Biochemist: A methionine on a target loop sits among the binder's hydrophobic side chains at this site. The target is a Pseudomonas transmembrane protein, possibly just one domain of it.

Target sequence: MNVKLKSISASLVIMAALMGNAYAAINGCPAVTEITQSPEGNGYLYKAAGPGGQAWGGENPMTDEVDLEKLKFTVAAVRSNAKGEYFVACDYEGLKKDGVRLIFKTQAVPNTSGAGWKNECKADDPKLCAFE

Starting minibinder, 90 residues: MVEYGIVVKKTLEEAEEAAKRVLKAIKGKDVESIKMAIIPVEEEGKTYYALVVGVDAPEILPMSLKPDNEEELEPIVKEAERIFRELFGE

Here is the predicted structure of the unmutated complex.
């Protein structure tokens, strides 16, 4: 851990995080086909590749393994916490009790540029819920 | 912010395991309160176990809490929600 390269790597990560979404980088909730499901303890973890090498992440503690083939995107939302950190949450619903939420922590207040945004972004197509 | 979830299980053991997973998922998170009940509901001579969870947290949690929306379970879900509201004065 006392390797000086970690500081340089952290600077590169910080620079990517500070510059993270160069103007051309449009972000959005992952497509269902990008979601992976893996066992973790007594439950499941959900992940998808995200911008800047950071993954979207979530879990479903209430139910068993989700049928990913039946999931459909439902809503994106921007949330914050008392520490001033911002998150985008993407919700997906499947058959019966199946549900997935993926969270991505942004470096700054996201610019909700997609045409489907109001207070939240309720759309069938996650491309309508783009953010920068 | 308060989020609610409900899932219907065929056995008490399954409902208890789901409750343990919820508690594990919120461990170490900034949570104001959690309300949780396993409610036995009889339907057509069979007993089901509905786990109902309400979580109030100042930040969004990276977990899915969804009402069980299976049509066949609607009577069980409705009864469990009614009982849950009675238990917690809601």
């Amino acid at each position: 851990m006392n390797v000086k390269l970690k500081s340089i790597s952290a600077s590169l990560v910080i620079m990517a995080a500070l510059m993270g979404n160069a103007y051309a980088a449009i972000n959005g909730c992952p497509a269902v086909t990008e979601i992976t499901q893996s066992p973790e303890g007594n439950g499941y973890l959900y992940k998808a590749a995200g911008p800047g090498g950071q993954a979207w992440g979530g879990e479903n503690p209430m139910t068993d393994e989700v049928d990913l083939e039946k999931l459909k995107f439902t809503v994106a939302a921007v949330r914050s916490n008392a520490k001033g950190e911002y998150f985008v949450a993407c919700d997906y619903e499947g058959l019966k009790k199946d549900g997935v939420r993926l969270i991505f922590k942004t470096q700054a207040v996201p610019n909700t540029s997609g045409a489907g945004w109001k207070n939240e972004c309720k759309a069938d197509d996650p491309k309508l819920c783009a953010f920068e | 912010m308060v989020e609610y979830g409900i899932v219907v299980k065929k056995t008490l053991e399954e409902a208890e395991e789901a409750a343990k997973r919820v508690l594990k998922a919120i461990k170490g998170k900034d949570v104001e309160s959690i309300k949780m009940a396993i409610i036995p509901v009889e339907e057509e001579g069979k007993t089901y176990y509905a786990l109902v969870v309400g979580v109030d947290a100042p930040e969004i949690l990276p977990m899915s809490l969804k009402p069980d929306n299976e049509e066949e379970l609607e009577p069980i879900v409705k009864e469990a929600e009614r009982i849950f509201r009675e238990l917690f004065g809601e």

Structural biologist: That methionine is target M62. All the structures and binding effects here come from computational prediction, with nothing measured at the bench.

Biochemist: With the starting binder as our reference, what do I60E and S64L do?

Structural biologist: They are predicted to impair binding. In the reference, binder loop residue I60 rests against target R79, F87 and R101, while binder S64 touches target V100 and shares a backbone hydrogen bond with target E59. The variant cannot be placed reliably, and neither substitution can be blamed alone.

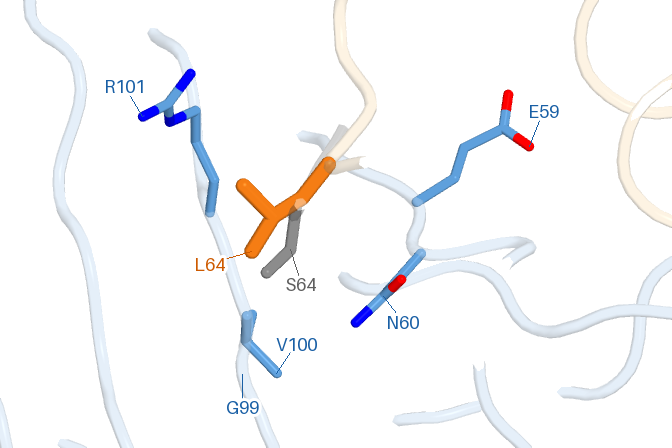
Binder S64L near target E59, N60 and V100, with the old side chain gray, the new one orange and target residues blue. Here and below, any dashes link polar atoms that lie close in one sampled model; some don't hold up in repeat predictions, and the text doesn't count them.

Biochemist: And I60Q with P62Y?

Structural biologist: A predicted loss. Binder P62, in the same loop, normally meets target I103 and pairs its backbone with target E59. Replacing proline might reshape that stretch, but the new arrangement is uncertain.

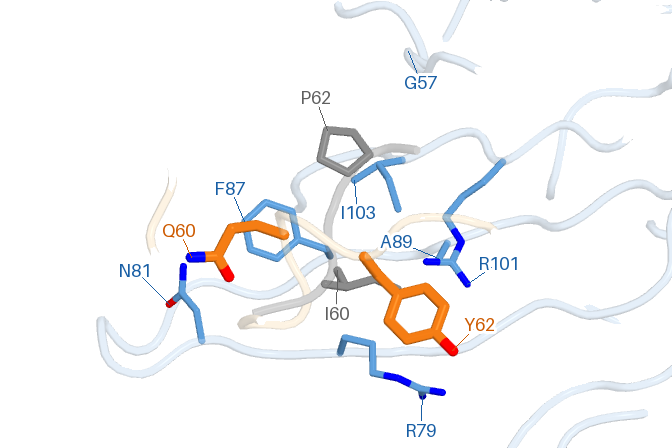
Binder P62Y and I60Q, overlaid on the reference pose near target R79, F87, R101 and I103.

Biochemist: What about P58L and L61F?

Structural biologist: The pair is predicted to be very harmful, and no dependable complex emerges. Binder P58 only grazes target S80 and N81, as binder L61 does target R101 and I103. Such light loop contacts do not explain so large an effect.

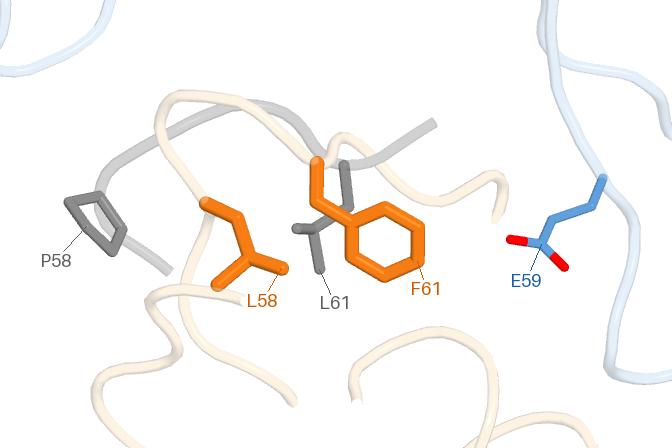
Binder L61F and P58L, overlaid on the reference pose with target E59.

Biochemist: How does V7I with P62W fare?

Structural biologist: It is predicted to impair binding. V7, on the binder's first strand, lies against target M62 and K97 in the reference. The variant's placement is unresolved. An aromatic at binder position 62 may again suit the loop poorly, though neither variant isolates it.

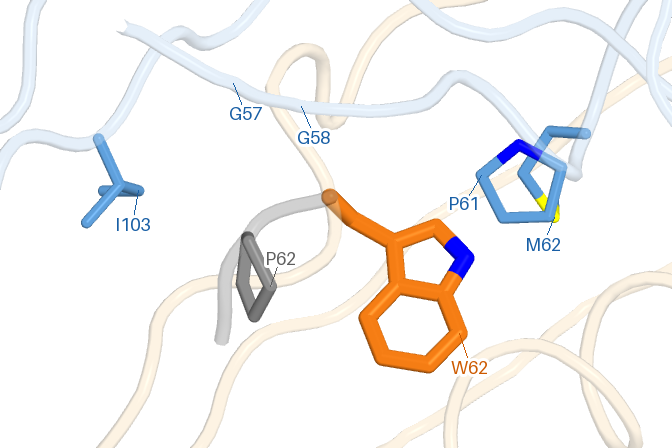
Binder P62W, overlaid on the reference pose near target G57, G58 and I103.

Biochemist: What does P67G do?

Structural biologist: It is predicted to improve binding and becomes the reference. The loop proline has no steady partner, whereas glycine brushes target M62, K96, K97 and D98. Binder K66 gains a backbone hydrogen bond to target N60, although binder E17 loses its bond to target N42. Glycine's flexibility may let the loop settle closer.

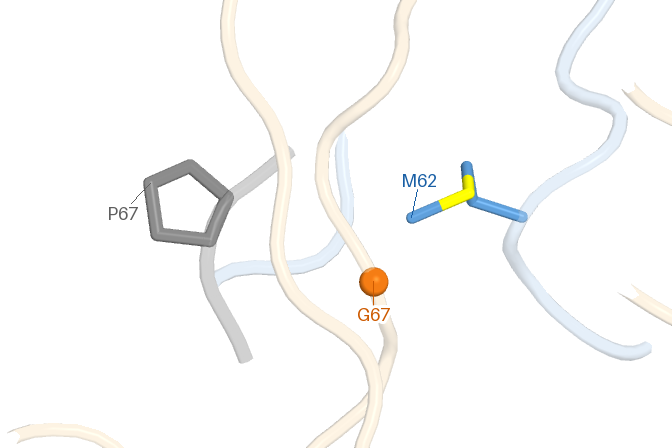
Binder P67G near target M62, with the old binder overlaid on the new pose.

Biochemist: And V7Y?

Structural biologist: A large predicted loss. Tyrosine still touches target M62, but binder L51 loses that methionine, binder V22 leaves target P61, and binder R21 loses its bond to target N42. Binder K9 also approaches the like-charged target K97. The ring probably crowds the pocket, despite a new salt bridge from binder K29 to target E59.

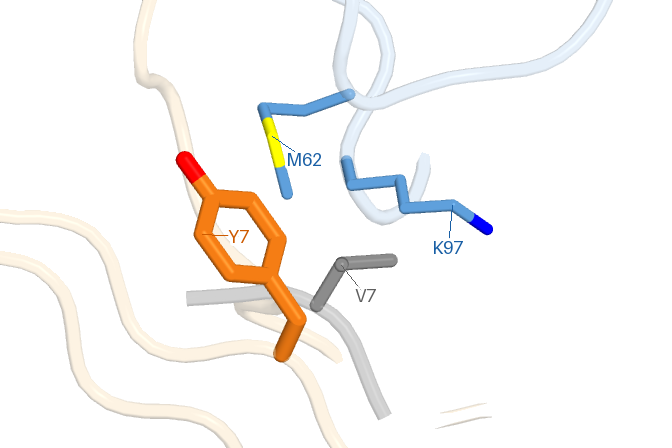
Binder V7Y beside target M62 and K97.

Biochemist: What about I6V with M63I?

Structural biologist: Together they are predicted to be helpful, and both join P67G in the reference. Binder strand position 6 skims target M62 either way. In the binder loop, I63 keeps the contact with target P61, gives up target E59 and adds a backbone hydrogen bond to target R101. Binder S64 and D68 gain hydrogen bonds to target N60 and D64 respectively, while binder I60 leaves target F87. Branched isoleucine may favor an extended backbone, but the credit belongs to the pair.

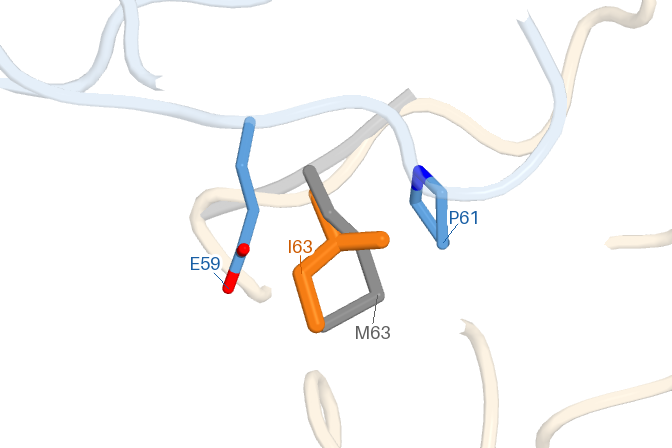
Binder M63I beside target E59 and P61.

Biochemist: How about K9N and I60W?

Structural biologist: They are predicted to impair binding severely. Binder strand position 9 loses a faint contact with target D64. Isoleucine at binder position 60 touches target R79, R101 and I103, whereas tryptophan touches R79 and F87. The hydrogen bonds just gained by binder I63 and S64 disappear, suggesting that the bulk displaces the loop.

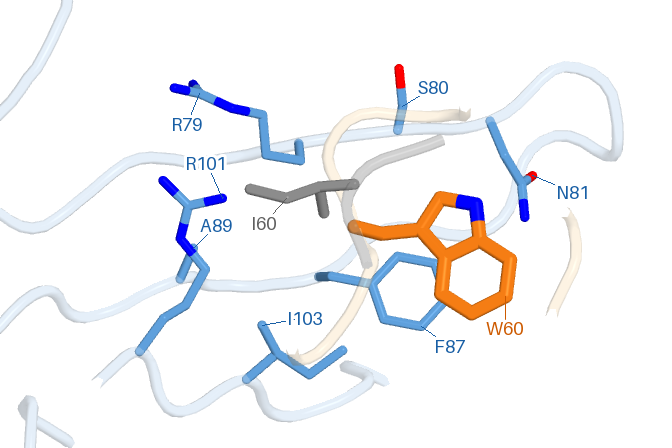
Binder I60W among target R79, F87, R101 and I103.

Biochemist: And I60E with I63M?

Structural biologist: The predicted loss is large. Binder E60 forms salt bridges with target R79 and R101, but loses target I103 and approaches the negative target D91. Binder M63 trades target P61 for E59, and binder S64 loses its bond to target N60. Charge pairing may be a poor replacement for hydrophobic packing, though the reversion could contribute too.

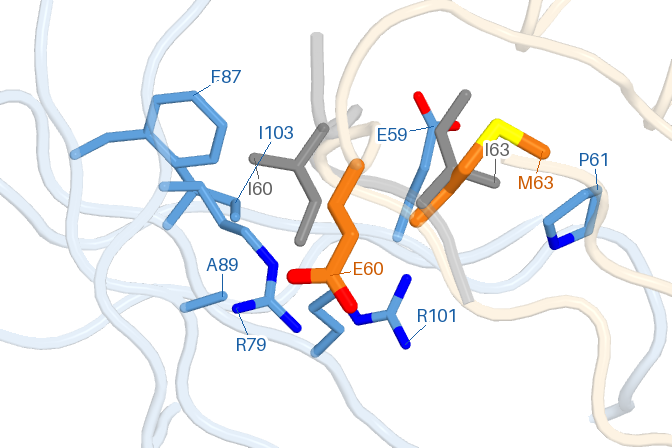
Binder I60E and I63M with target E59, P61, R79, R101 and I103.

Biochemist: What does K66N do?

Structural biologist: It is predicted to be harmless, with no clear gain, so the reference keeps lysine. Asparagine loses the salt bridge to target E93 but retains the backbone bond to target N60 and the packing against D98 and G99. The charge of this loop residue seems dispensable.

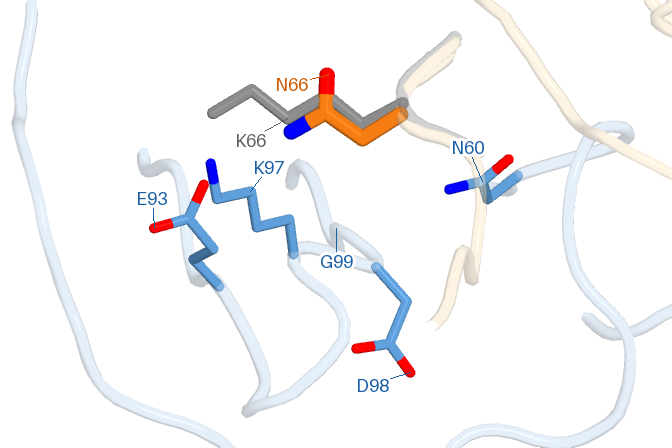
Binder K66N near target N60, E93, D98 and G99.

Biochemist: And N69D?

Structural biologist: That is predicted to be harmful. Binder loop residue N69 pairs its backbone with target K96, which aspartate scarcely reaches. Some contacts form elsewhere, but binder V22 and L51 both lose target M62. A negative charge near lysine apparently does not compensate for the altered fit.

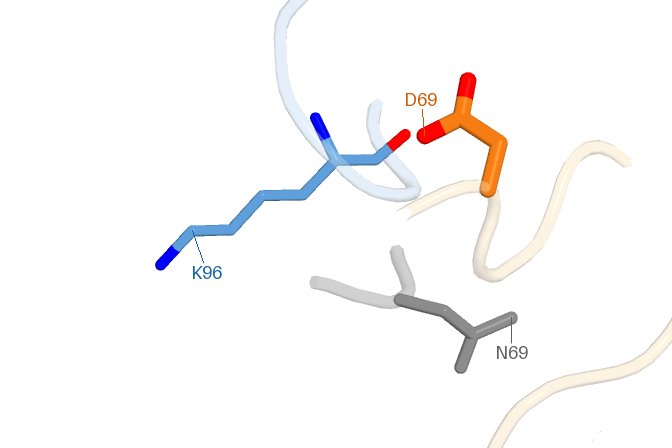
Binder N69D near target K96, with the old binder overlaid on the new pose.

Biochemist: What about L61K?

Structural biologist: A large predicted loss, with no trustworthy bound structure. The leucine only lightly touches target R101 and I103, but lysine might be repelled by the arginine or support the binder loop less well.

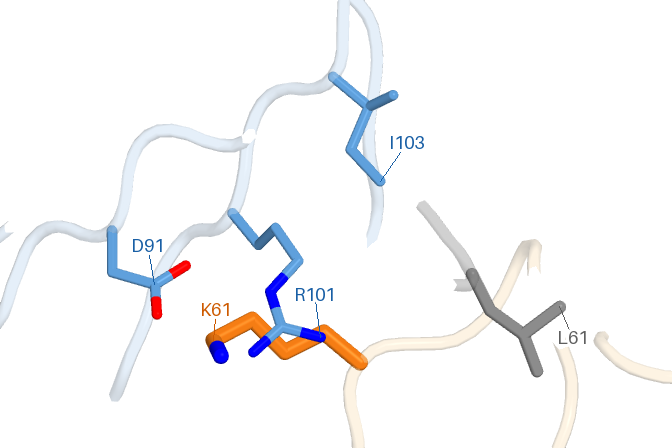
Binder L61K, overlaid on the reference pose near target D91, R101 and I103.

Biochemist: How does E3K fare?

Structural biologist: It is predicted to be very harmful. E3, on the binder's first strand, forms a salt bridge with target R101. Reversing the charge plausibly turns attraction into repulsion, although the variant's contacts cannot be established.

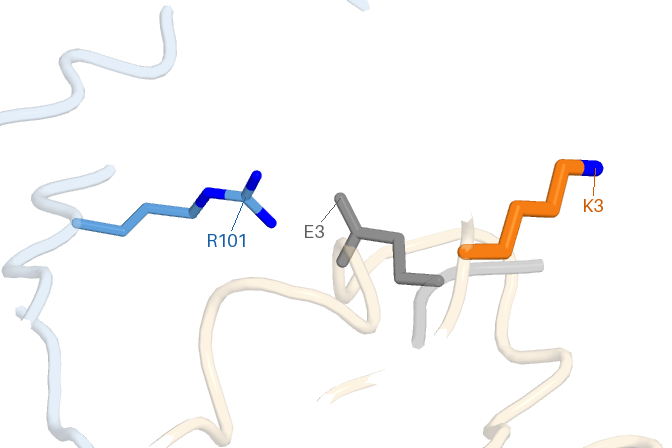
Binder E3K, overlaid on the reference pose beside target R101.

Biochemist: And R21Q with L51Y?

Structural biologist: They are predicted to impair binding. R21, on the binder's first helix, touches target N42 and P61 and hydrogen-bonds to the P61 backbone. Glutamine keeps only the N42 contact. Position 51, on the binder's third strand, meets target M62 as either residue. Losing arginine's reach could matter, as could tyrosine's bulk.

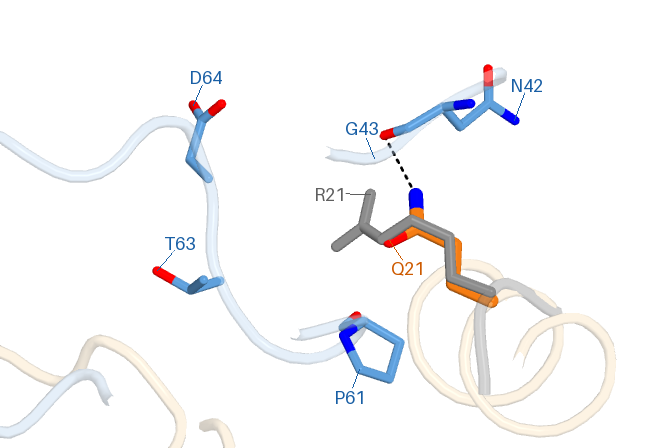
Binder R21Q near target N42, P61 and D64.

Biochemist: What does G67Y do?

Structural biologist: It brings a large predicted loss. Tyrosine keeps none of glycine's light contacts, and binder E59, I60 and S64 lose packing against target N81, I103 and V100 respectively. Since glycine also outperforms proline, this loop position may need smallness or backbone freedom.

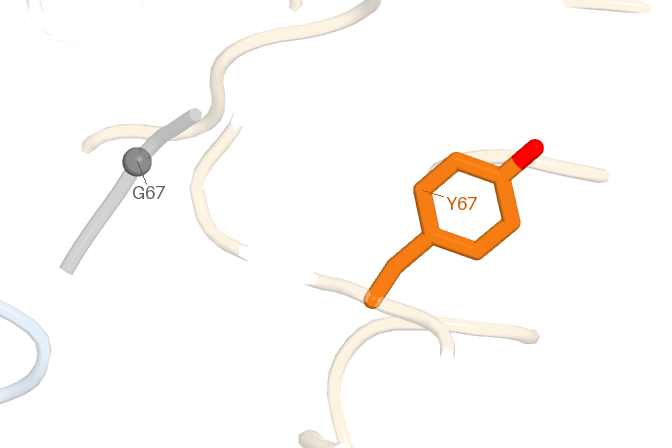
Binder G67Y, with the old binder overlaid on the new pose.

Biochemist: How about V7Y with L61R?

Structural biologist: They are predicted to impair binding greatly, and the complex is too uncertain to interpret. Binder V7 normally meets target M62, and V7Y alone is already a predicted loss. Arginine may add repulsion where binder L61 brushes target R101.

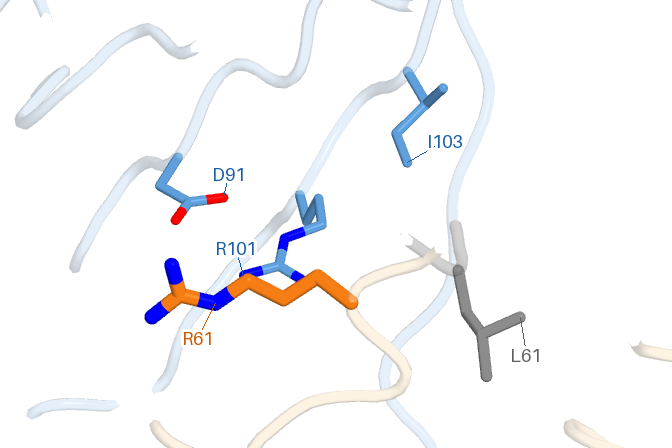
Binder L61R, overlaid on the reference pose near target D91, R101 and I103.

Biochemist: And M1D with I60D?

Structural biologist: That variant is predicted to be very harmful. The binder's first residue loses its slight contact with target R79. Binder D60 makes a salt bridge to that arginine but lacks isoleucine's packing on target R101 and I103, which may be worth more.

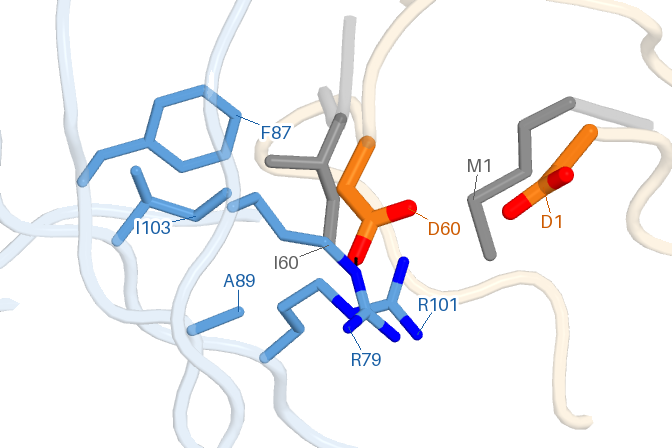
Binder I60D and M1D near target R79, F87, R101 and I103.

Biochemist: Which design is best overall?

Structural biologist: The one carrying I6V, M63I and P67G. It has a confidently modelled interface and shows a large predicted gain over the start.

Final sequence: MVEYGVVVKKTLEEAEEAAKRVLKAIKGKDVESIKMAIIPVEEEGKTYYALVVGVDAPEILPISLKGDNEEELEPIVKEAERIFRELFGE

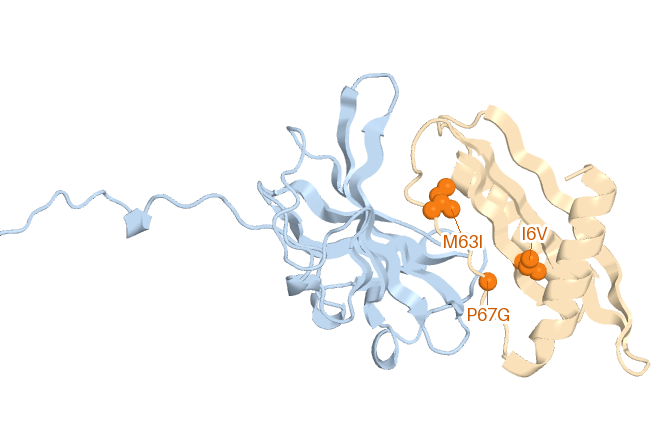
The whole final complex, with the target pale blue, the binder pale orange and side chains that differ from the start as orange spheres.

Biochemist: So what does this target want from a binder?

Structural biologist: The predictions favor an aliphatic pocket around target M62, built from binder V7, V22, L51, V53 and L65. Beside it, binder R21, A25 and I63 cover target P61, with I63 favored in combination with V6. The binder loop supplies backbone hydrogen bonds through P62, I63, S64, K66 and N69, and does best with glycine at 67. Near target R101, the preference is for an acidic residue at binder position 3 and medium-sized hydrophobic residues at 60 and 61, while position 66 tolerates losing its charge.

On the binder, the predictions disfavor tyrosine at 7 or 67, positive charge at 3 or 61, and aspartate at 69. They also argue against acidic, polar or very bulky residues at 60 and aromatics at 62, though that evidence comes only from paired substitutions.